# Antibody variants against a bacterial N-acetyltransferase domain-containing protein

A helix-borne tryptophan, next to a glutamate, was the most distinctive residue of this site on a bacterial N-acetyltransferase domain-containing protein. The binder was an antibody Fv. All structures and binding changes were computed, and none was measured in the lab.

Target sequence: MQTIITTARQSFMLRKAKAQDLPDVLDIFDGVVEWLVSIGNAQQWGEVPWSTSARQIDRVSEALALPDAWVVETQDGSVCAAIVMGDAMPYVPLAAQPECYVRLLIVKRGQQYKGIGRQLLAFADQQAKEKGIHHLRLDCYAGGNGNLVKFYQSCGYQSTLSFNDEGWSGQVLERNLG

Starting Fv: VH: QVQLQQSDAELVKPGASVKISCKASGYPFIYLRIHWAKQKPEQGLEWIGYIKAAKDNTKYNEKFKGKATLTADKSSSTAYMQLNSLTSEDSAVYFCKRGTLAHWGQGTTLTVSS VL: DIQMTQSPASLSVSVGETVTITCRASENIYDYLAWYQQKQGKSPQLLVYAADDLFDGVPSRFSGSGSGTQYSLKINSLQSEDFGSYYCQHYDEDSSTFGGGTRLEIK

The two are predicted to dock like this:
């Protein structure tokens, strides 16, 4: 299944993830780590590239192997974003109702990629609706200026549970579809 | 503590080349970009390019292609910028910086004396 | 190629006043804009990134705003240590463009 998504600057192809996408997806994480460090934030994802960490490589590889893992391709075939839906993370309390949990959402840094995250969350809504699911959840880093929480709120998510995992500040958010 | 220590001021003649160094400490040097910028009082700041030392990935501002060459020495955690065929227009303060925005070196003043 | 037009080029003000500096981009830059302060003889220091995100440790009297092609840096209740030069920067993953700068001088 392939779908075209469009930002103000260009169009992209959304497709199912493949195992061979792992290096490209890790490169996206590495670029975000570099960006976070450049703004003084080593708290969210450290300051060492994830592509040099066996643990982080395994976590991303396992996420991309899930049935509902998707990547966004540029016109030249490189991967610039990924989204993975599935069951809630083990550290998040069980939902009282059927849900679609966004386990991973990552977008390459750059002006040409602005807006892809919002469109991927809209895609998650559509995938949930096709399965008869009307409740979505996710969690994100809640520290710094709260920019990730604000982003998800702007996409129709509401904050529910805050948590702290050994100093890592986290926020669970949820969205109900009508 | 992240530190970027640049080499001392240089006084050189037109037509020569110069190599400015930027020694990094306090972070994993080879994995993060080192950017370079030029500052003249009349022209403000200009981005020159970057190097990412792990695979020697470079990117240059088109204006500085052929003028600047960016290299790095992984073992000494030092980035270098070589400027070729110097003219008085190359007289400026040159900065290195870690990443896109924060953590600048102290600057290296280059004077090209005719 | 994106061009940044910064204004004013210089500004003479007193301690305690409110100052606004503007940058206009030749096209939409999607909030990929930073502001720097530079004291004479020193390197630039980051104040704001992503148009309105205050860098850690920067006093709250500094704020960024704007979107699209027009962006501003505001300094409320100017302090004596705020005099110097200010630069905006459009940044992208593979390139960077600076505004021409604003010299903020004591009246």
């Amino acid at each position: 299944m392939q779908t075209i998504i469009t930002t103000a600057r260009q169009s992209f192809m959304l497709r199912k993830a493949k195992a061979q996408d792992l290096p490209d997806v890790l490169d996206i994480f590495d670029g975000v780590v570099e960006w976070l460090v450049s703004i003084g934030n080593a708290q969210q994802w450290g300051e060492v590239p994830w592509s040099t960490s066996a643990r982080q490589i395994d976590r991303v590889s396992e996420a991309l192997a899930l049935p509902d893992a998707w990547v966004v391709e540029t016109q030249d075939g490189s991967v610039c974003a990924a989204i993975v839906m599935g069951d809630a993370m083990p550290y998040v309390p069980l939902a009282a109702q059927p849900e679609c949990y966004v386990r991973l959402l990552i977008v390459k840094r750059g002006q040409q990629y602005k807006g892809i995250g919002r469109q991927l969350l809209a895609f998650a809504d559509q995938q949930a609706k096709e399965k008869g699911i009307h409740h979505l959840r996710l969690d994100c880093y809640a520290g710094g200026n709260g920019n990730l929480v604000k982003f998800y709120q702007s996409c129709g998510y509401q904050s529910t549970l805050s948590f702290n995992d050994e100093g890592w500040s986290g926020q669970v958010l949820e969205r109900n579809l009508g | 503590q992240v530190q970027l220590q640049q080499s001392d001021a240089e006084l050189v003649k037109p037509g020569a080349s110069v190599k400015i160094s930027c020694k990094a400490s306090g972070y994993p040097f080879i994995y993060l970009r080192i950017h370079w910028a030029k500052q003249k009082p009349e022209q403000g700041l200009e981005w020159i390019g970057y190097i990412k030392a792990a695979k020697d990935n470079t990117k240059y501002n088109e204006k500085f292609k052929g003028k600047a060459t960016l290299t790095a020495d992984k073992s000494s955690s030092t980035a270098y910028m070589q400027l070729n065929s110097l003219t008085s227009e190359d007289s400026a303060v040159y900065f290195c910086k870690r990443g896109t925005l924060a953590h600048w070196g102290q600057g290296t003043t280059l004077t090209v004396s005719s | 190629d994106i061009q940044m037009t910064q204004s004013p080029a210089s500004l003479s003000v007193s301690v305690g006043e409110t100052v606004t500096i503007t940058c206009r981009a030749s096209e939409n830059i999607y909030d990929y804009l930073a502001w720097y302060q530079q004291k004479q003889g020193k390197s630039p220091q980051l104040l704001v990134y992503a148009a309105d995100d205050l860098f850690d440790g920067v006093p709250s009297r500094f704020s960024g705003s704007g979107s699209g092609t027009q962006y501003s840096l505001k300094i409320n209740s100017l302090q004596s240590e705020d005099f110097g030069s200010y630069y905006c920067q459009h940044y992208d993953e593979d390139s960077s463009t600076f505004g021409g700068g604003t010299r903020l001088e004591i009246k």

H: and L: mark heavy- and light-chain residues, numbered sequentially along each chain; unprefixed residues belong to the target. Initially, the tryptophan, W35, lay against H:L101, L:Y49 and L:Y91, while E34 formed a salt bridge with H:R33. Each mutant was built on the working design, the best found up to then, and compared with it.

## 1. H:G99→D

Against the starting design, H:G99→D lost on predicted affinity. The CDR-H3 glycine had only grazed S38, and the mutant could not be placed reliably on the target. A side chain here may have crowded the helix or altered the loop's shape.

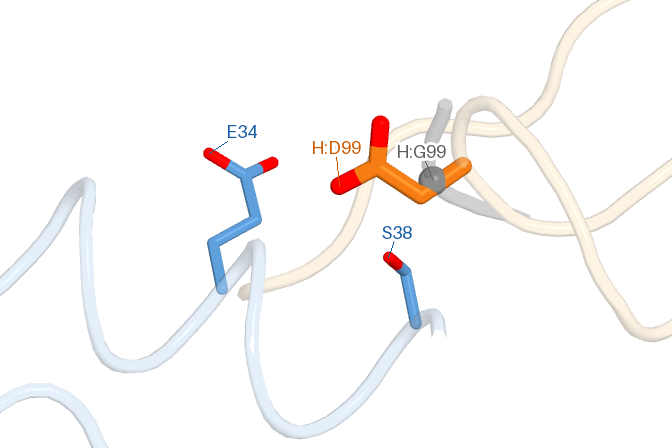
H:G99→D near E34 and S38, with the old side chain in gray, the new one in orange and target residues in blue. Only one of the repeated predictions is pictured each time, with dashes for its possible hydrogen bonds; the discussion ignores those that don't recur across predictions.

## 2. L:Y32→F and L:Y49→I

Once L:Y32→F and L:Y49→I were made, the modelled grip loosened. L:Y32 had rested on G110 and Q111 and hydrogen-bonded to the G110 backbone, while framework residue L:Y49 had covered W35 and I39. The pair removed a hydroxyl from one and the ring from the other, but without a trustworthy pose neither could be singled out.

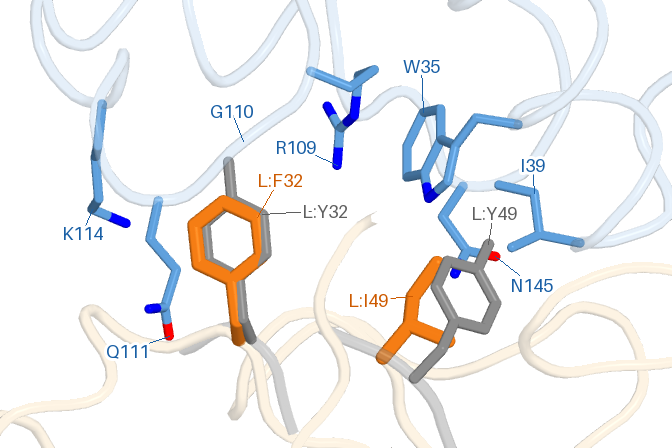
L:Y32→F and L:Y49→I with W35, I39, G110 and Q111.

## 3. H:L32→F

Swapping in H:L32→F gave a far stronger predicted binder, which became the working design. The CDR-H1 leucine had touched only E34; phenylalanine also reached V37, and H:K52 gained a salt bridge to E34. The broader ring probably covered the helix's nonpolar surface better, outweighing the loss of H:P28 from E47 and of H:L101 and L:Y91 from W35.

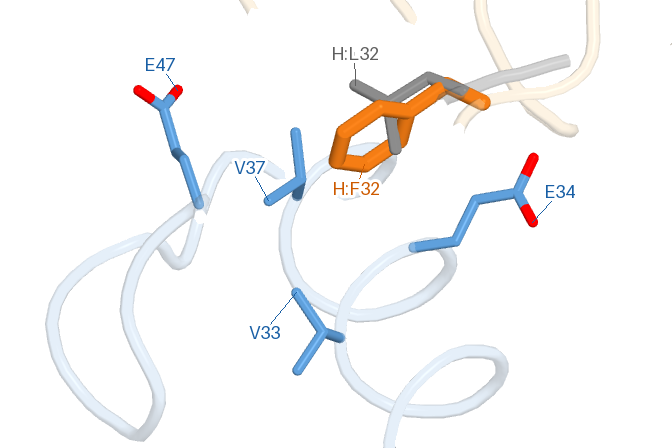
H:L32→F with V33, E34, V37 and E47.

## 4. H:G99→Y and L:Y32→T

H:G99→Y with L:Y32→T was predicted to make the binder stick much less tightly. H:Y99 pressed against E34 and S38, L:T32 traded packing on G110 and Q111 for a hydrogen bond to Q111, and L:Y91 returned to W35. However, H:F32 left V37 and H:A102 lost its backbone hydrogen bond with S38, suggesting displacement of the heavy-chain loops.

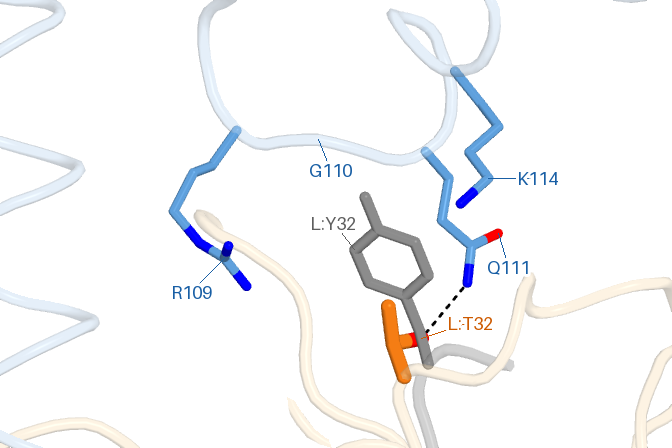
L:Y32→T with G110, Q111 and K114.

## 5. H:G99→D

Computed binding for H:G99→D, now alongside H:F32, fell far below the working design's. Glycine had lightly brushed E34 and S38, and aspartate again gave no dependable pose. Repulsion from E34 may have added to the cost of introducing a side chain.

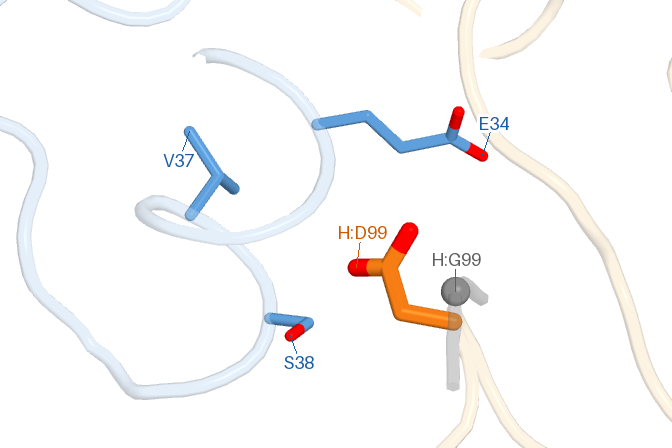
H:G99→D with E34, V37 and S38.

## 6. H:K52→R and L:Y32→D

Against the working design, H:K52→R with L:Y32→D won on predicted affinity, and both were kept. The CDR-H2 salt bridge moved from E34 to D27, which H:K55 also engaged. In CDR-L1, aspartate replaced tyrosine's packing on G110 and Q111 with a hydrogen bond to Q111 and a salt bridge to K114. H:T100 and H:L101 settled on W35. Charge matching at both patches plausibly helped, though neither substitution was tested alone.

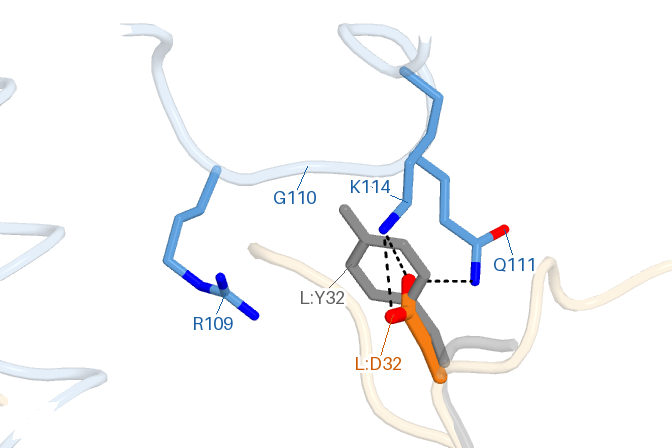
L:Y32→D with G110, Q111 and K114.

## 7. H:Y31→F and H:G99→L

With H:Y31→F and H:G99→L in place, the binder was expected to grip more loosely. H:F31 preserved the tyrosine's contacts with P49 and T52. H:L99 reached E34, V37 and S38, where glycine had only skimmed E34, but H:F32 lost V37 and H:T100 lost W35. The leucine seemed to gain contacts at its neighbours' expense.

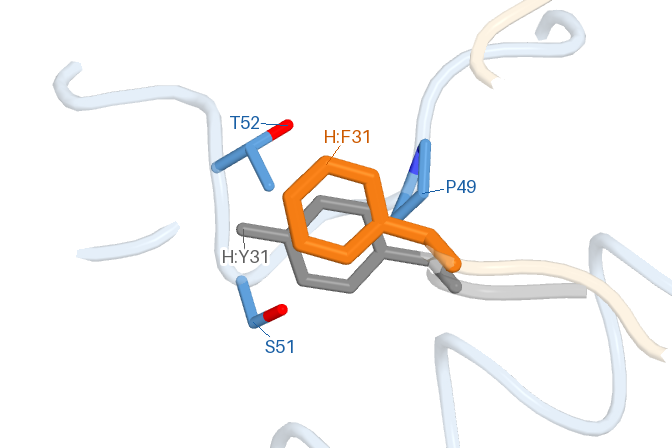
H:Y31→F with P49, S51 and T52.

## 8. H:G99→K and H:L101→V

Introducing H:G99→K and H:L101→V left a much weaker predicted binder. Lysine formed no salt bridge with E34 and scarcely met S38. The shorter valine lay on S38 and I39 instead of W35, while H:F32 shifted from V37 to V33. Either substitution could have disturbed the fit along the helix.

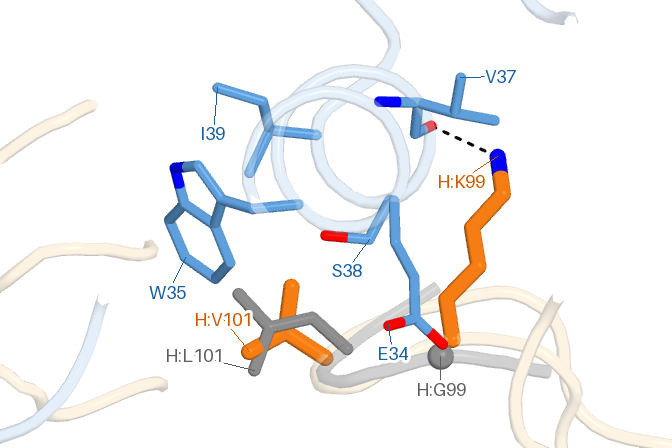
H:L101→V and H:G99→K with E34, W35, S38 and I39.

## 9. L:F55→Q

L:F55→Q made the binder stick less tightly in the prediction. The CDR-L2 phenylalanine had packed against I39, whereas glutamine hydrogen-bonded to that residue's backbone. The polar bond apparently did not repay the lost hydrophobic contact.

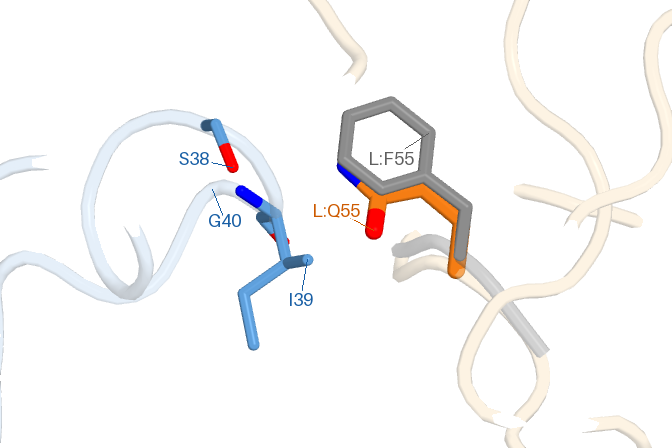
L:F55→Q with S38, I39 and G40.

## 10. H:F29→I

Modelled binding for H:F29→I exceeded the working design's, and the substitution was carried forward. Neither side chain touched the target consistently, so the effect was probably indirect, perhaps a reshaping of CDR-H1. H:Y31 exchanged T52 for V48 and H:F32 gained V33, although H:P28 left P49 and L:I29 lost a backbone hydrogen bond to Q111.

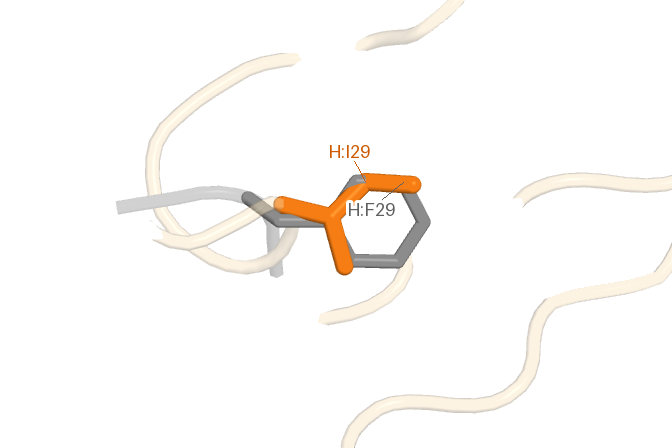
H:F29→I, with no target residue close enough to be drawn.

## 11. L:F55→L

Against the working design, L:F55→L roughly tied on predicted affinity, and phenylalanine stayed. Leucine packed against I39 as the ring had. Together with the glutamine result, this suggested that the position needed a nonpolar side chain, though not necessarily an aromatic one.

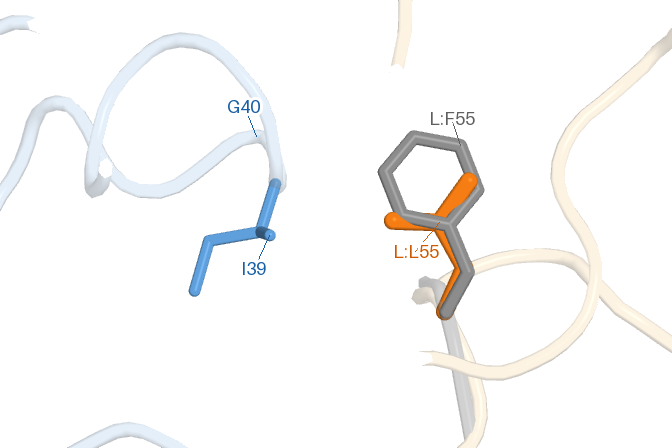
L:F55→L with I39 and G40.

## 12. H:R33→F and L:E93→H

Once H:R33→F and L:E93→H were made, the computed grip was far looser. H:F33 still lay against E34 but lacked the arginine's salt bridge and backbone hydrogen bond. L:E93 had only skirted K108, R109 and Y113, and histidine was similarly peripheral. H:F32 lost V33, V37 and P49. New contacts, including an H:R52 salt bridge to D30, evidently did not compensate. The lost pairing with E34 was a plausible cause, but was not isolated.

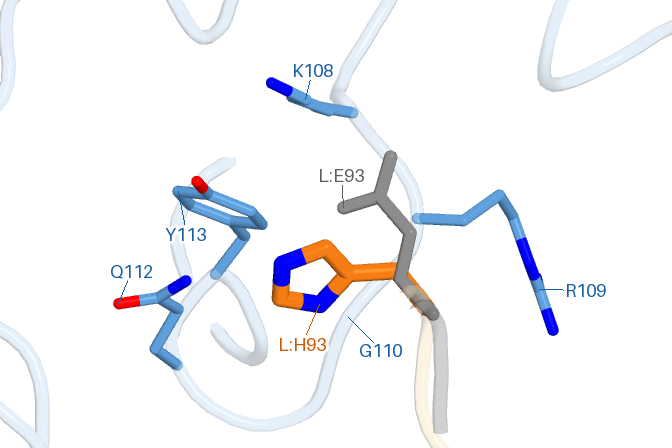
L:E93→H with K108, R109, G110, Q112 and Y113.

## 13. H:R98→H and L:Y91→D

Swapping in H:R98→H and L:Y91→D produced a weaker predicted binder. H:R98 had barely reached V37, and histidine made no lasting contact. In CDR-L3, aspartate gave up tyrosine's packing on W35 for a salt bridge to R109. H:L101 also left W35, and L:D92 released Q111. Uncovering the tryptophan may have cost more than was gained from the bridge and new hydrogen bonds to E47 and Q111.

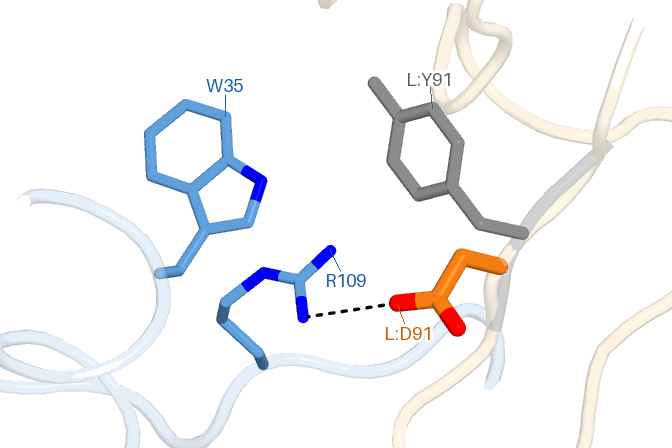
L:Y91→D with W35 and R109.

## 14. H:Y31→H

H:Y31→H was predicted to leave the binder sticking about as before, and was not adopted. Histidine rested on V48 and P49 just as tyrosine had, suggesting that either flat ring suited this loop. A new salt bridge between L:E93 and K108 brought no evident net gain.

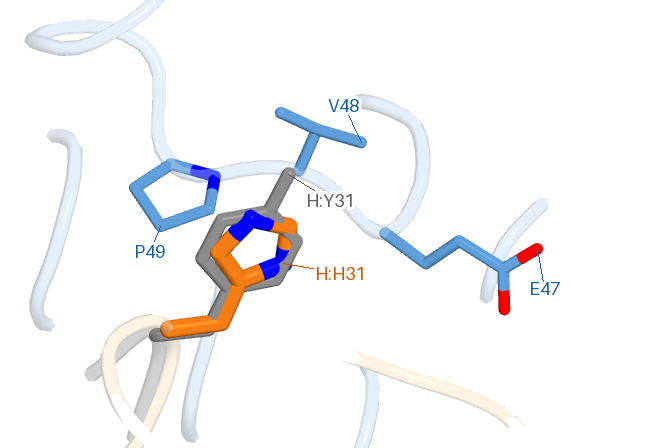
H:Y31→H with E47, V48 and P49.

## 15. H:G99→Y and H:L101→F

Predicted binding for H:G99→Y with H:L101→F was far poorer than the working design's. H:Y99 lay on E34 and W35, and H:F101 kept W35 while adding I39. Yet H:T100 lost W35, H:F32 lost P49, and the H:A102 backbone bond with S38 broke. Two added rings probably overfilled the space between CDR-H3 and the helix.

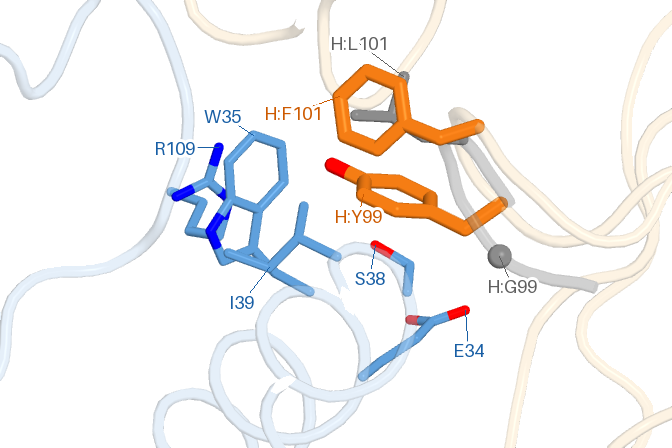
H:L101→F and H:G99→Y with E34, W35, S38 and I39.

## The final design and what the site favored

The best design carried H:F29→I, H:L32→F, H:K52→R and L:Y32→D. It had a confidently modelled interface and far better predicted binding than the start.

Final Fv: VH: QVQLQQSDAELVKPGASVKISCKASGYPIIYFRIHWAKQKPEQGLEWIGYIRAAKDNTKYNEKFKGKATLTADKSSSTAYMQLNSLTSEDSAVYFCKRGTLAHWGQGTTLTVSS VL: DIQMTQSPASLSVSVGETVTITCRASENIYDDLAWYQQKQGKSPQLLVYAADDLFDGVPSRFSGSGSGTQYSLKINSLQSEDFGSYYCQHYDEDSSTFGGGTRLEIK

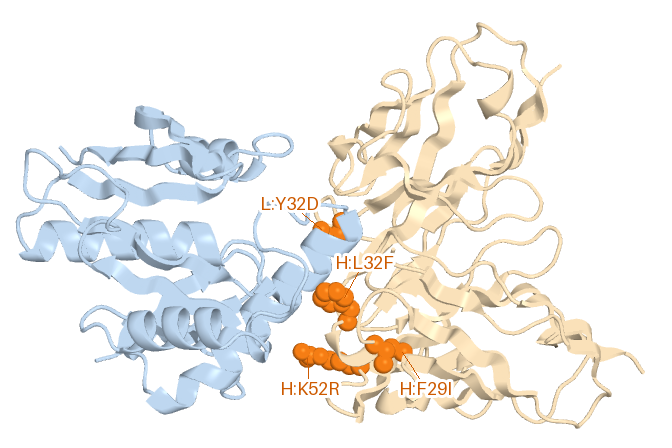
The whole final complex, with the target in pale blue, the binder in pale orange and side chains that differ from the start as orange spheres.

The predictions favored nonpolar cover along the target helix: H:F32 over V33, E34 and V37, and H:T100, H:L101 and L:Y91 around W35. I39, also contacted by L:Y49, suited phenylalanine or leucine at L:55. The V48–P49 loop accepted tyrosine or histidine at H:31, and nearby H:29 did better as isoleucine without touching the target.

Around this core, the favored design matched charges, with H:R33 on E34, H:R52 and H:K55 on D27, and L:D32 on K114, although none of these pairings was tested in isolation. Hydrogen bonds joined H:A102 to S38, L:H90 and L:D92 to Q111, and L:D53 to N145 and N147.

The predictions argued against trading packing on I39, and probably W35, for polar contacts, and against replacing H:G99. Every mutant lacking that glycine fared worse, though only aspartate was tried alone.